Q: The target is a DUF1934 domain-containing protein from Leuconostoc, and the binder is a 64-residue minibinder.

Target sequence: MPDTEKKIVMIRLKTTVKQNDDTETFEFNIGGELLIKQHAIFLRYTEIIADQSPTQVLFKFEKDAVRLHRVGDSTTKLTFALAQRLPAYYQTPAGQMQLMTDTKMMTVDVDLTQTQGTLALSYQLYAHDTIVGEYDIQLQFADKSSKLN

Starting binder: MKEVSTLEELRPRAEEVLARLRAAAESGSESAERAYRELARTARETEDPDELFYVIARALMRFQ

This is the structural model for those sequences.
């Protein structure tokens, strides 16, 4: 296995969802893993919520794109790239739905030397030509051994 | 190739999302209650599969 480095990290994630006049925010602090490969950095963790199946989450940070894959009671595949409208796939036991992302802002800062980074992401989701929601993701990770700020 | 969704295909998806919305509404979320009522009404009343698809998608995307 060539040049794969794994680091244990702590992840802070804040997701804001806006639909019509409703706004909801979800916050998570989760342990996870940072995988460093030649052409990509992966961040993976498991979301554990009471009374739900565990959800495996994988972020892949590429040069000009971020990919998100979530696998639990449903499977979600999203790709984010500035100025691009891209397919978004949601697979549930009742079937698959294809939506489209439209990424409005995406900033990725990763410091591999200090094993820390941030993702700031804003996007819209479309069902055909109609907006179903607007989303903001603020993600921070840092080496698990990192102490108080 | 574009997938074609029929009302028959969409109704099970609607029921799946309604169950999740009910749980959130029972936990006190007013926005989930509004979404539940919209989806339940649309699933019962619409004859337009595109309308049902849109309302399902909007409701499902509350659960990121």

What is the site like?

A: It is a surface of strands and loops, where the target's hydrophobic Tyr90, Met97 and Leu99 are joined by acidic Asp22 and Glu24 and a loop at Pro93 and Ala94. All structures and outcomes here are computed predictions, not experimental results. Each mutant is compared with the template, meaning the best design so far.

Q: What does p.Ile56Met do in the binder's third helix?

A: It is predicted to be neutral, so the template stays. Ile56 rests against the target's Met97, whereas methionine finds no lasting partner. The binder's Leu60 picks up Met97, which may compensate, although its Arg13 and Glu16 also lose contacts.

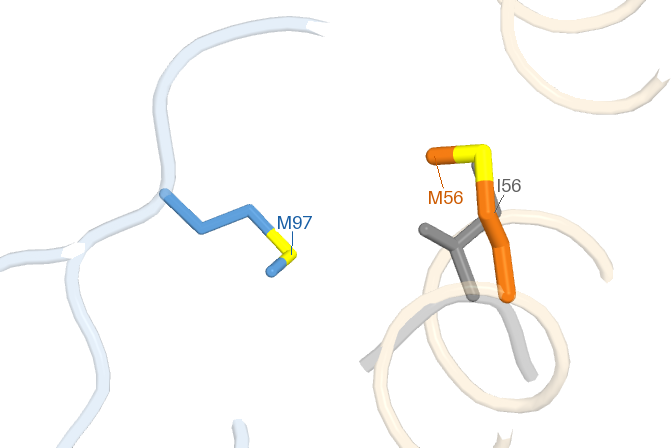
The p.Ile56Met swap, with the old side chain in gray, the new one in orange and target Met97 in blue. The close-ups each come from a single predicted structure, whose polar contacts are dashed; the text follows the consensus of the predictions, so the two can differ.

Q: And p.Pro12Asp, in the first helix?

A: No real change is predicted, and proline stays. Either residue only grazes the target's Ala94, suggesting that this position contributes little to the interface.

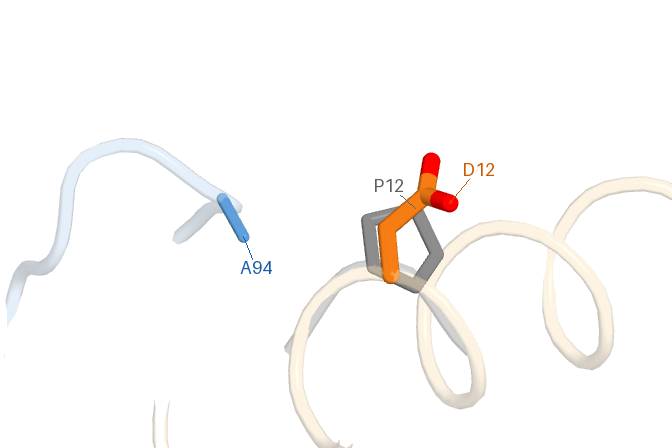
Close-up of p.Pro12Asp with target Ala94.

Q: How about p.Glu16Asp, a turn further along?

A: The prediction is level, so the swap is not kept. Glu16 hydrogen-bonds to the target's Thr92, while the shorter aspartate bonds to the backbone of target Ala94, apparently an even trade.

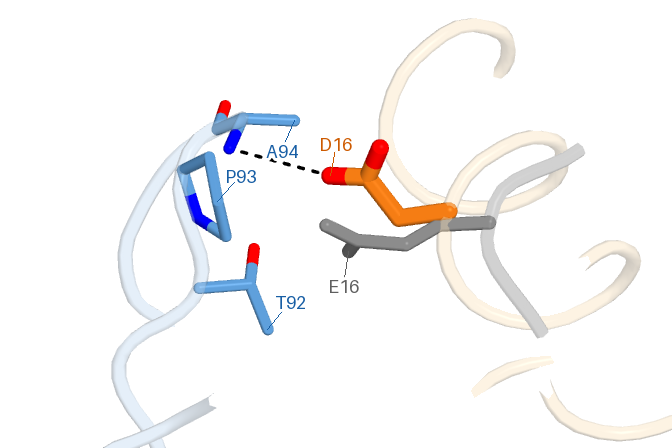
Target Thr92, Pro93 and Ala94 around p.Glu16Asp.

Q: What happens with p.Arg58Leu in the third helix?

A: It brings a predicted loss. Arg58 lies against the target's Val132 and hydrogen-bonds through its backbone to target Gln19. Leucine lacks arginine's reach and polar tip, but the mutant cannot be placed reliably on the target, so the cause is uncertain.

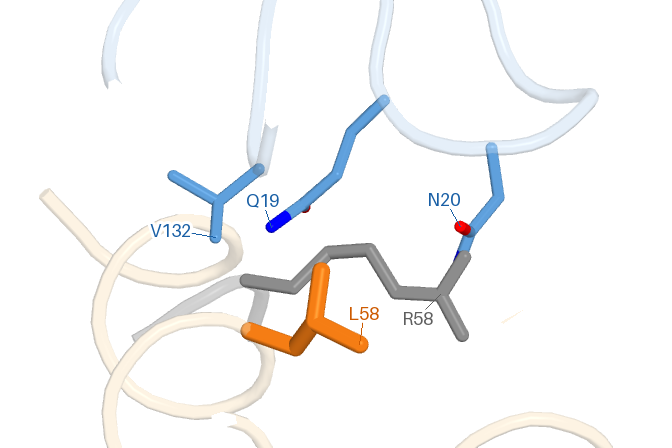
The p.Arg58Leu swap beside target Gln19, Asn20 and Val132.

Q: And p.Ser31Glu, in the second helix?

A: A loss is predicted here too. Ser31 touches the target's Asp22 and hydrogen-bonds to its Glu24. A longer, negatively charged side chain would plausibly repel those acids, though there is no dependable model of the mutant complex to confirm it.

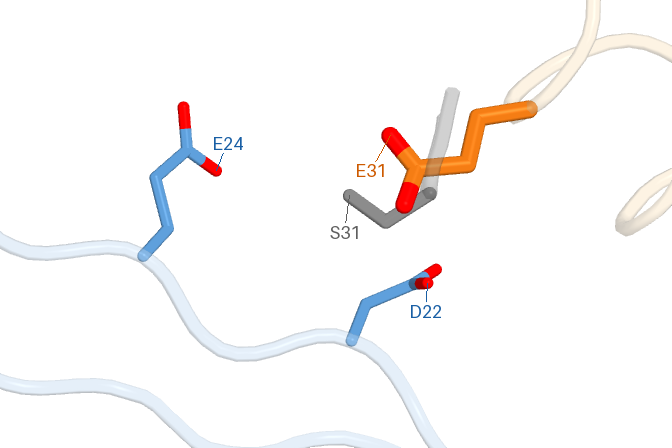
Target Asp22 and Glu24 with p.Ser31Glu.

Q: How does p.Phe53Leu fare in the third helix?

A: It is a predicted loss, and phenylalanine stays. The ring nestles among the target's Met97, Leu99, Ala127 and His128. Leucine is hydrophobic but smaller and may fill that space poorly; how this mutant would dock is unresolved.

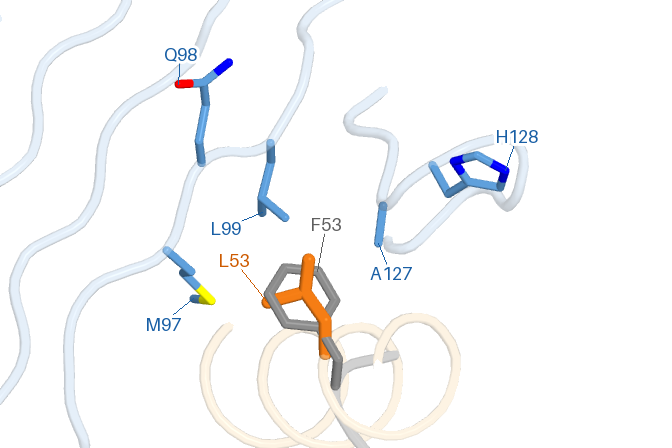
The p.Phe53Leu swap among target Met97, Leu99, Ala127 and His128.

Q: What about p.Asp50Asn, earlier in that helix?

A: Neither gain nor loss is predicted. Both side chains only brush the target's His128, so the charge seems to matter little. The starting design is still the template.

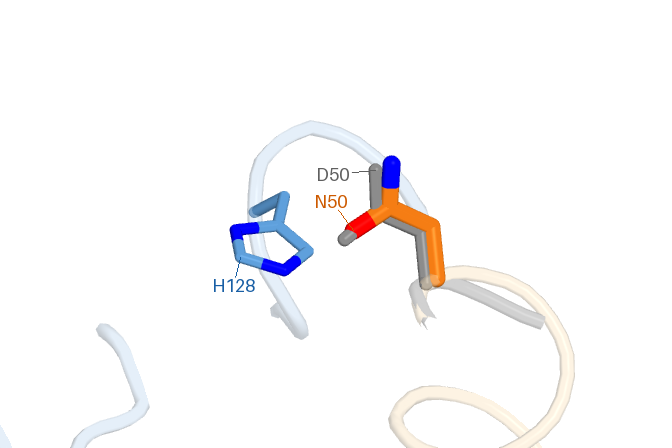
Close-up of p.Asp50Asn with target His128.

Q: Back in the first helix, what comes of p.Arg13Val?

A: A large predicted gain makes this mutant the new template. Arg13 hydrogen-bonds to the target backbone at Ala94 and Gln96 and lies along Ala94, Gly95 and Met97. Valine keeps only the packing against Ala94. Meanwhile, the binder's Met1 settles onto target Gln91, Gly95 and Gln96, although its Met61 leaves target Tyr90 and Leu99. A compact, nonpolar residue may suit this loop and leave room for the binder's N-terminus.

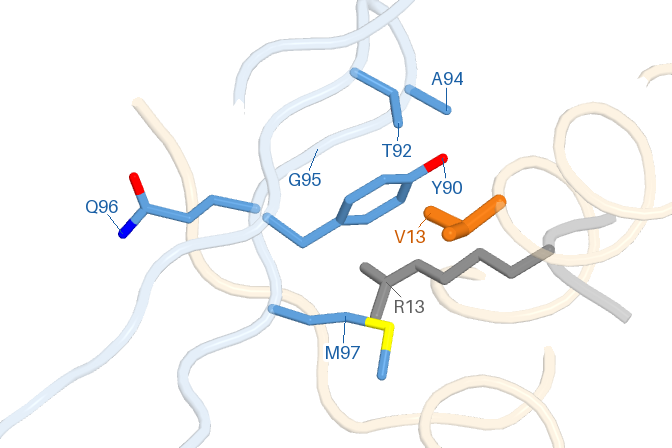
Target Ala94, Gly95, Gln96 and Met97 around p.Arg13Val.

Q: On that template, what does p.Ile56Phe do?

A: The predicted loss is large, so isoleucine stays. Phenylalanine retains the target's Met97 and adds its Tyr90, while binder Met61 loses target Gln19. These contacts do not readily explain the result. Since flexible methionine is tolerated on the earlier template, the rigid ring may be too bulky.

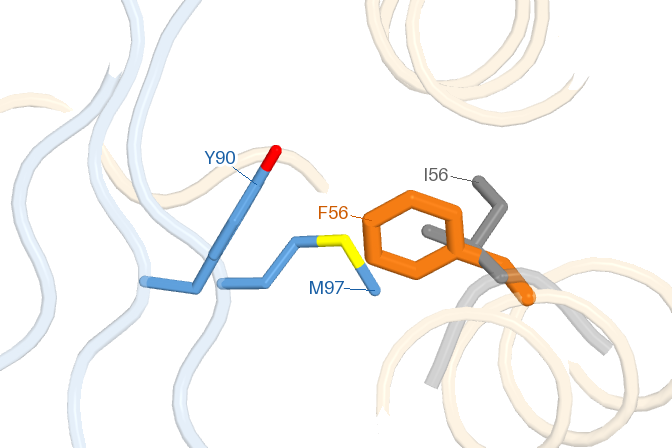
The p.Ile56Phe swap beside target Tyr90 and Met97.

Q: And p.Leu10Ile, in the first helix?

A: It comes out about even in the prediction and is not carried forward. In this template Leu10 touches the target's Met97, while isoleucine makes no consistent contact, so that touch appears dispensable.

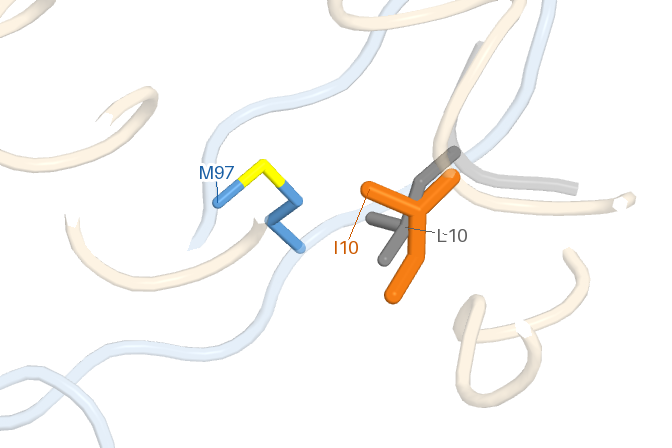
Close-up of p.Leu10Ile with target Met97.

Q: What is the result of p.Val13Ser?

A: It is a large predicted loss. Serine trades valine's packing against target Ala94 for a hydrogen bond to target Thr92. Some contacts form elsewhere, but the binder's N-terminus loosens: Met1 leaves target Gln91, and Val4 loses its backbone pairing with target Gln96. Both arginine and serine make hydrogen bonds here yet trail valine, suggesting that a compact nonpolar fit matters more.

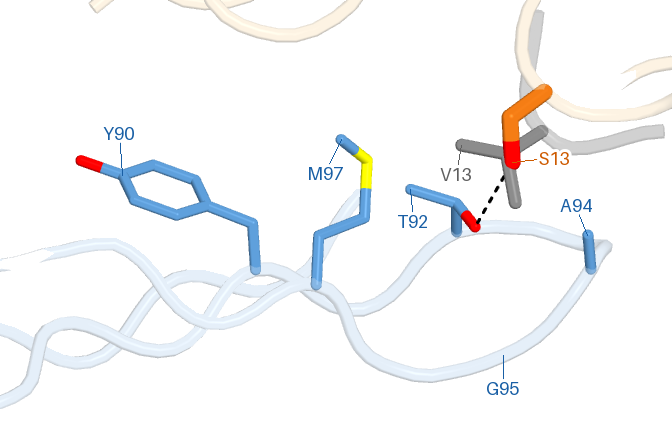
Target Thr92, Ala94 and Gly95 around p.Val13Ser.

Q: How does p.Leu60Ala turn out, late in the third helix?

A: It yields a predicted gain and joins the template. Alanine touches the target's Tyr90, as leucine does. Next door, binder Met61 shifts from target Val17, Gln19 and Val132 to target Thr76 and Leu99, and binder Tyr54 gains a hydrogen bond to the backbone of target Ile131. The smaller side chain may let the helix sit more comfortably on the strands.

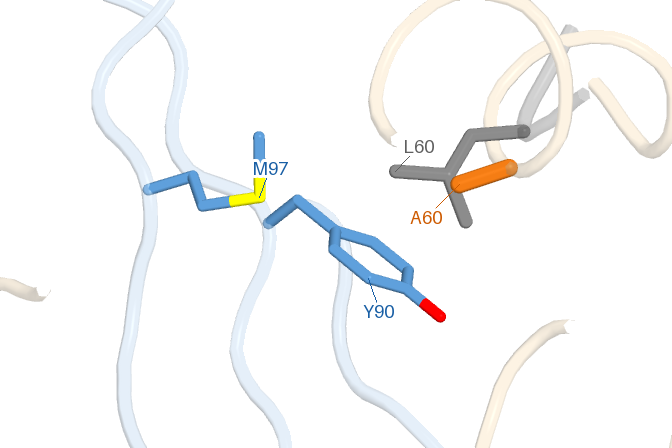
The p.Leu60Ala swap with target Tyr90 and Met97.

Q: What about p.Glu16Phe?

A: A gain is predicted, and this mutant becomes the template. Glu16 leans on the target's Thr92; phenylalanine keeps that contact and spreads across target Asp73, Ser74 and Pro93. Binder Phe63 also meets target Phe26. The broad ring probably covers loop surface that neither glutamate nor aspartate can.

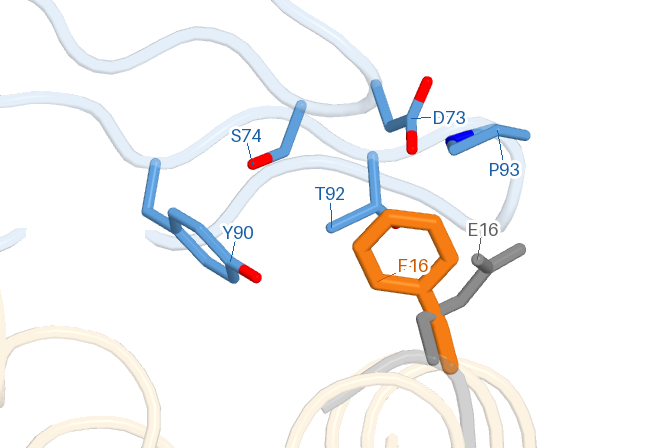
Target Asp73, Ser74, Thr92 and Pro93 around p.Glu16Phe.

Q: And p.Asp50Thr?

A: The prediction hardly moves, so aspartate remains. Like aspartate and asparagine, threonine only skims the target's His128, as befits a tolerant position at the rim.

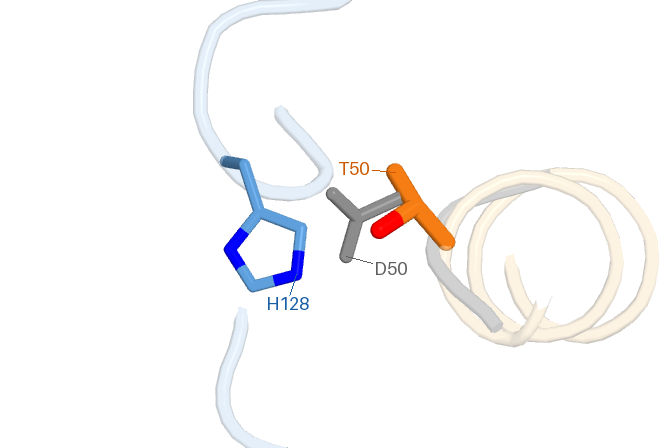
Close-up of p.Asp50Thr with target His128.

Q: What does p.Ala23His do in the first helix?

A: Its predicted effect is neutral, and it is set aside. Alanine scarcely reaches the target's Asp51, while histidine rests against it. Extra contact with this polar loop apparently adds little.

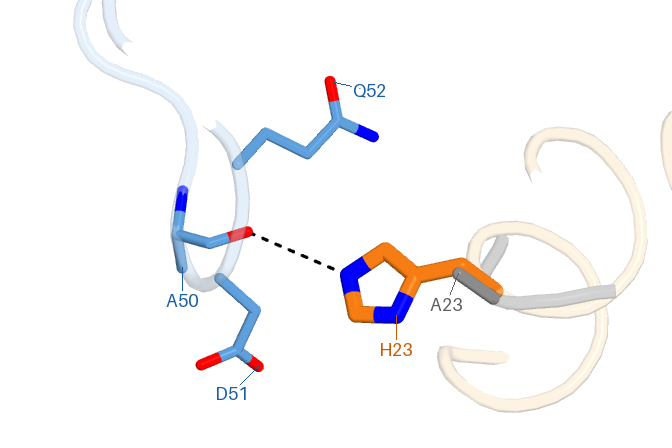
The p.Ala23His swap near target Ala50, Asp51 and Gln52.

Q: How about p.Arg20His, one turn earlier?

A: It is predicted to match the template, which keeps arginine. A salt bridge with the target's Asp73 gives way to a hydrogen bond and packing with the same residue, so a full positive charge seems unnecessary.

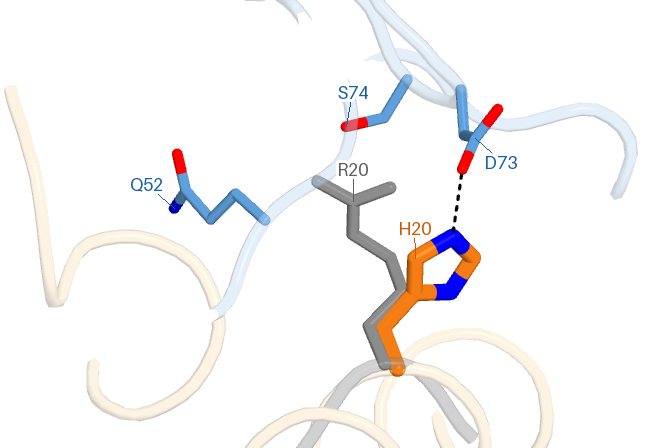
Target Gln52, Asp73 and Ser74 around p.Arg20His.

Q: At the C-terminus, what follows from p.Gln64Glu?

A: No appreciable change is predicted, and glutamine stays. Gln64 makes only glancing contact with the target's Thr15, Arg70, Tyr123 and Tyr135. Glutamate lies against Arg70 and hydrogen-bonds through its backbone to Tyr123, but a chain end may be too mobile to profit.

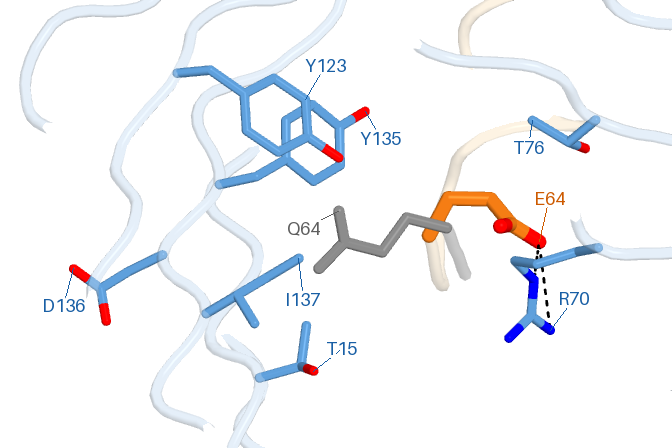
The p.Gln64Glu swap among target Thr15, Arg70, Tyr123 and Tyr135.

Q: And p.Glu3Met, in the N-terminal loop?

A: This is a predicted tie, leaving the template as it is. Glu3 hardly meets the target's Gln96 and Gln98, whereas methionine stretches over both, plus target Tyr89 and Met97. The contacts do not explain why this brings no benefit.

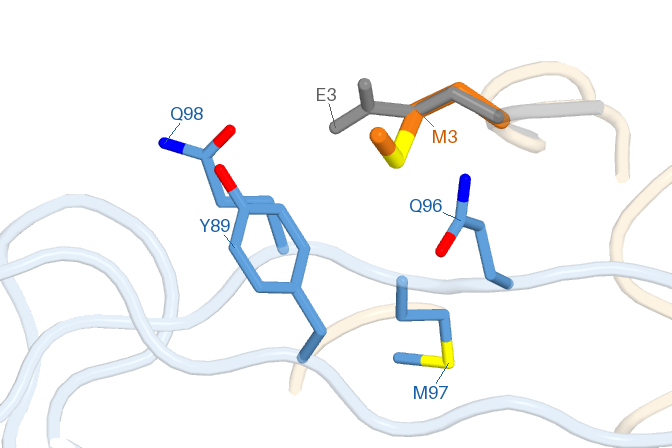
Target Tyr89, Gln96, Met97 and Gln98 around p.Glu3Met.

Q: What about p.Glu3Ile?

A: Again the prediction is neutral, and glutamate stays. Isoleucine firms up the contact with target Gln96, while binder Val4 loses target Gly95 amid other shifts. Neither hydrophobic replacement offers a clear advantage here.

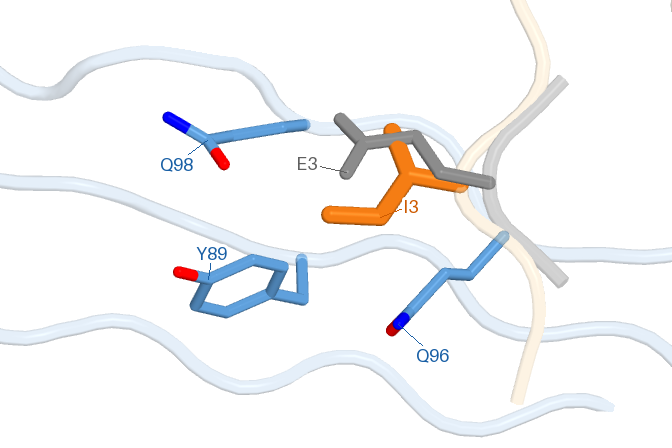
The p.Glu3Ile swap beside target Tyr89, Gln96 and Gln98.

Q: Which design is best overall?

A: It is p.Arg13Val/p.Glu16Phe/p.Leu60Ala, a large predicted gain over the start, with a confidently modelled interface.

Final binder: MKEVSTLEELRPVAEFVLARLRAAAESGSESAERAYRELARTARETEDPDELFYVIARAAMRFQ

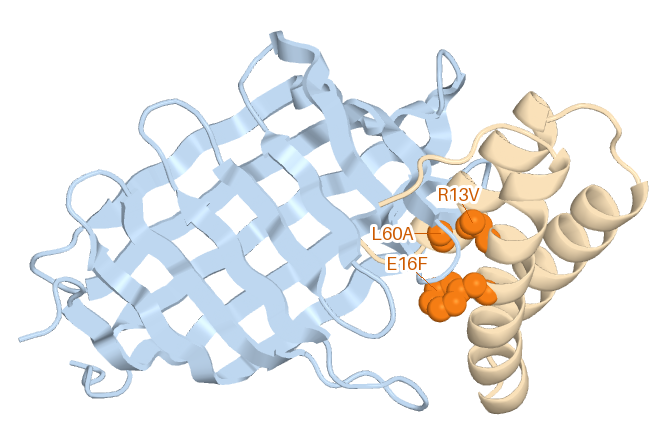
The whole final complex, with the target in pale blue, the binder in pale orange and the side chains changed by p.Arg13Val/p.Glu16Phe/p.Leu60Ala as orange spheres.

Q: So what does this target want from a binder?

A: The predictions favor a closely fitted hydrophobic face on the third helix. The binder's Phe53, Ile56, Ala57, Ala60 and Met61 cover the target's Tyr90, Met97 and Leu99, with binder Tyr54 and Arg58 against target Val132. The preferred size varies by position: an aromatic ring at 53, a medium aliphatic chain at 56 and a small residue at 60.

On the first helix, they favor compact, nonpolar Val13 against target Ala94 and aromatic Phe16 over target Thr92 and Pro93, with the binder's N-terminal backbone paired to target Gln96. At the target's acidic Asp22 and Glu24, the binder supplies a small hydrogen-bonding Ser31 and salt bridges from Arg34 and Arg62, though no swap tests those arginines.

They disfavor arginine or serine at binder position 13, glutamate at 31, leucine at 53 or 58, and phenylalanine at 56. Positions 3, 10, 12, 20, 23, 50 and 64 tolerate the swaps tried, even though several add contacts without a predicted gain. Fit appears to matter more than simply touching more of the target.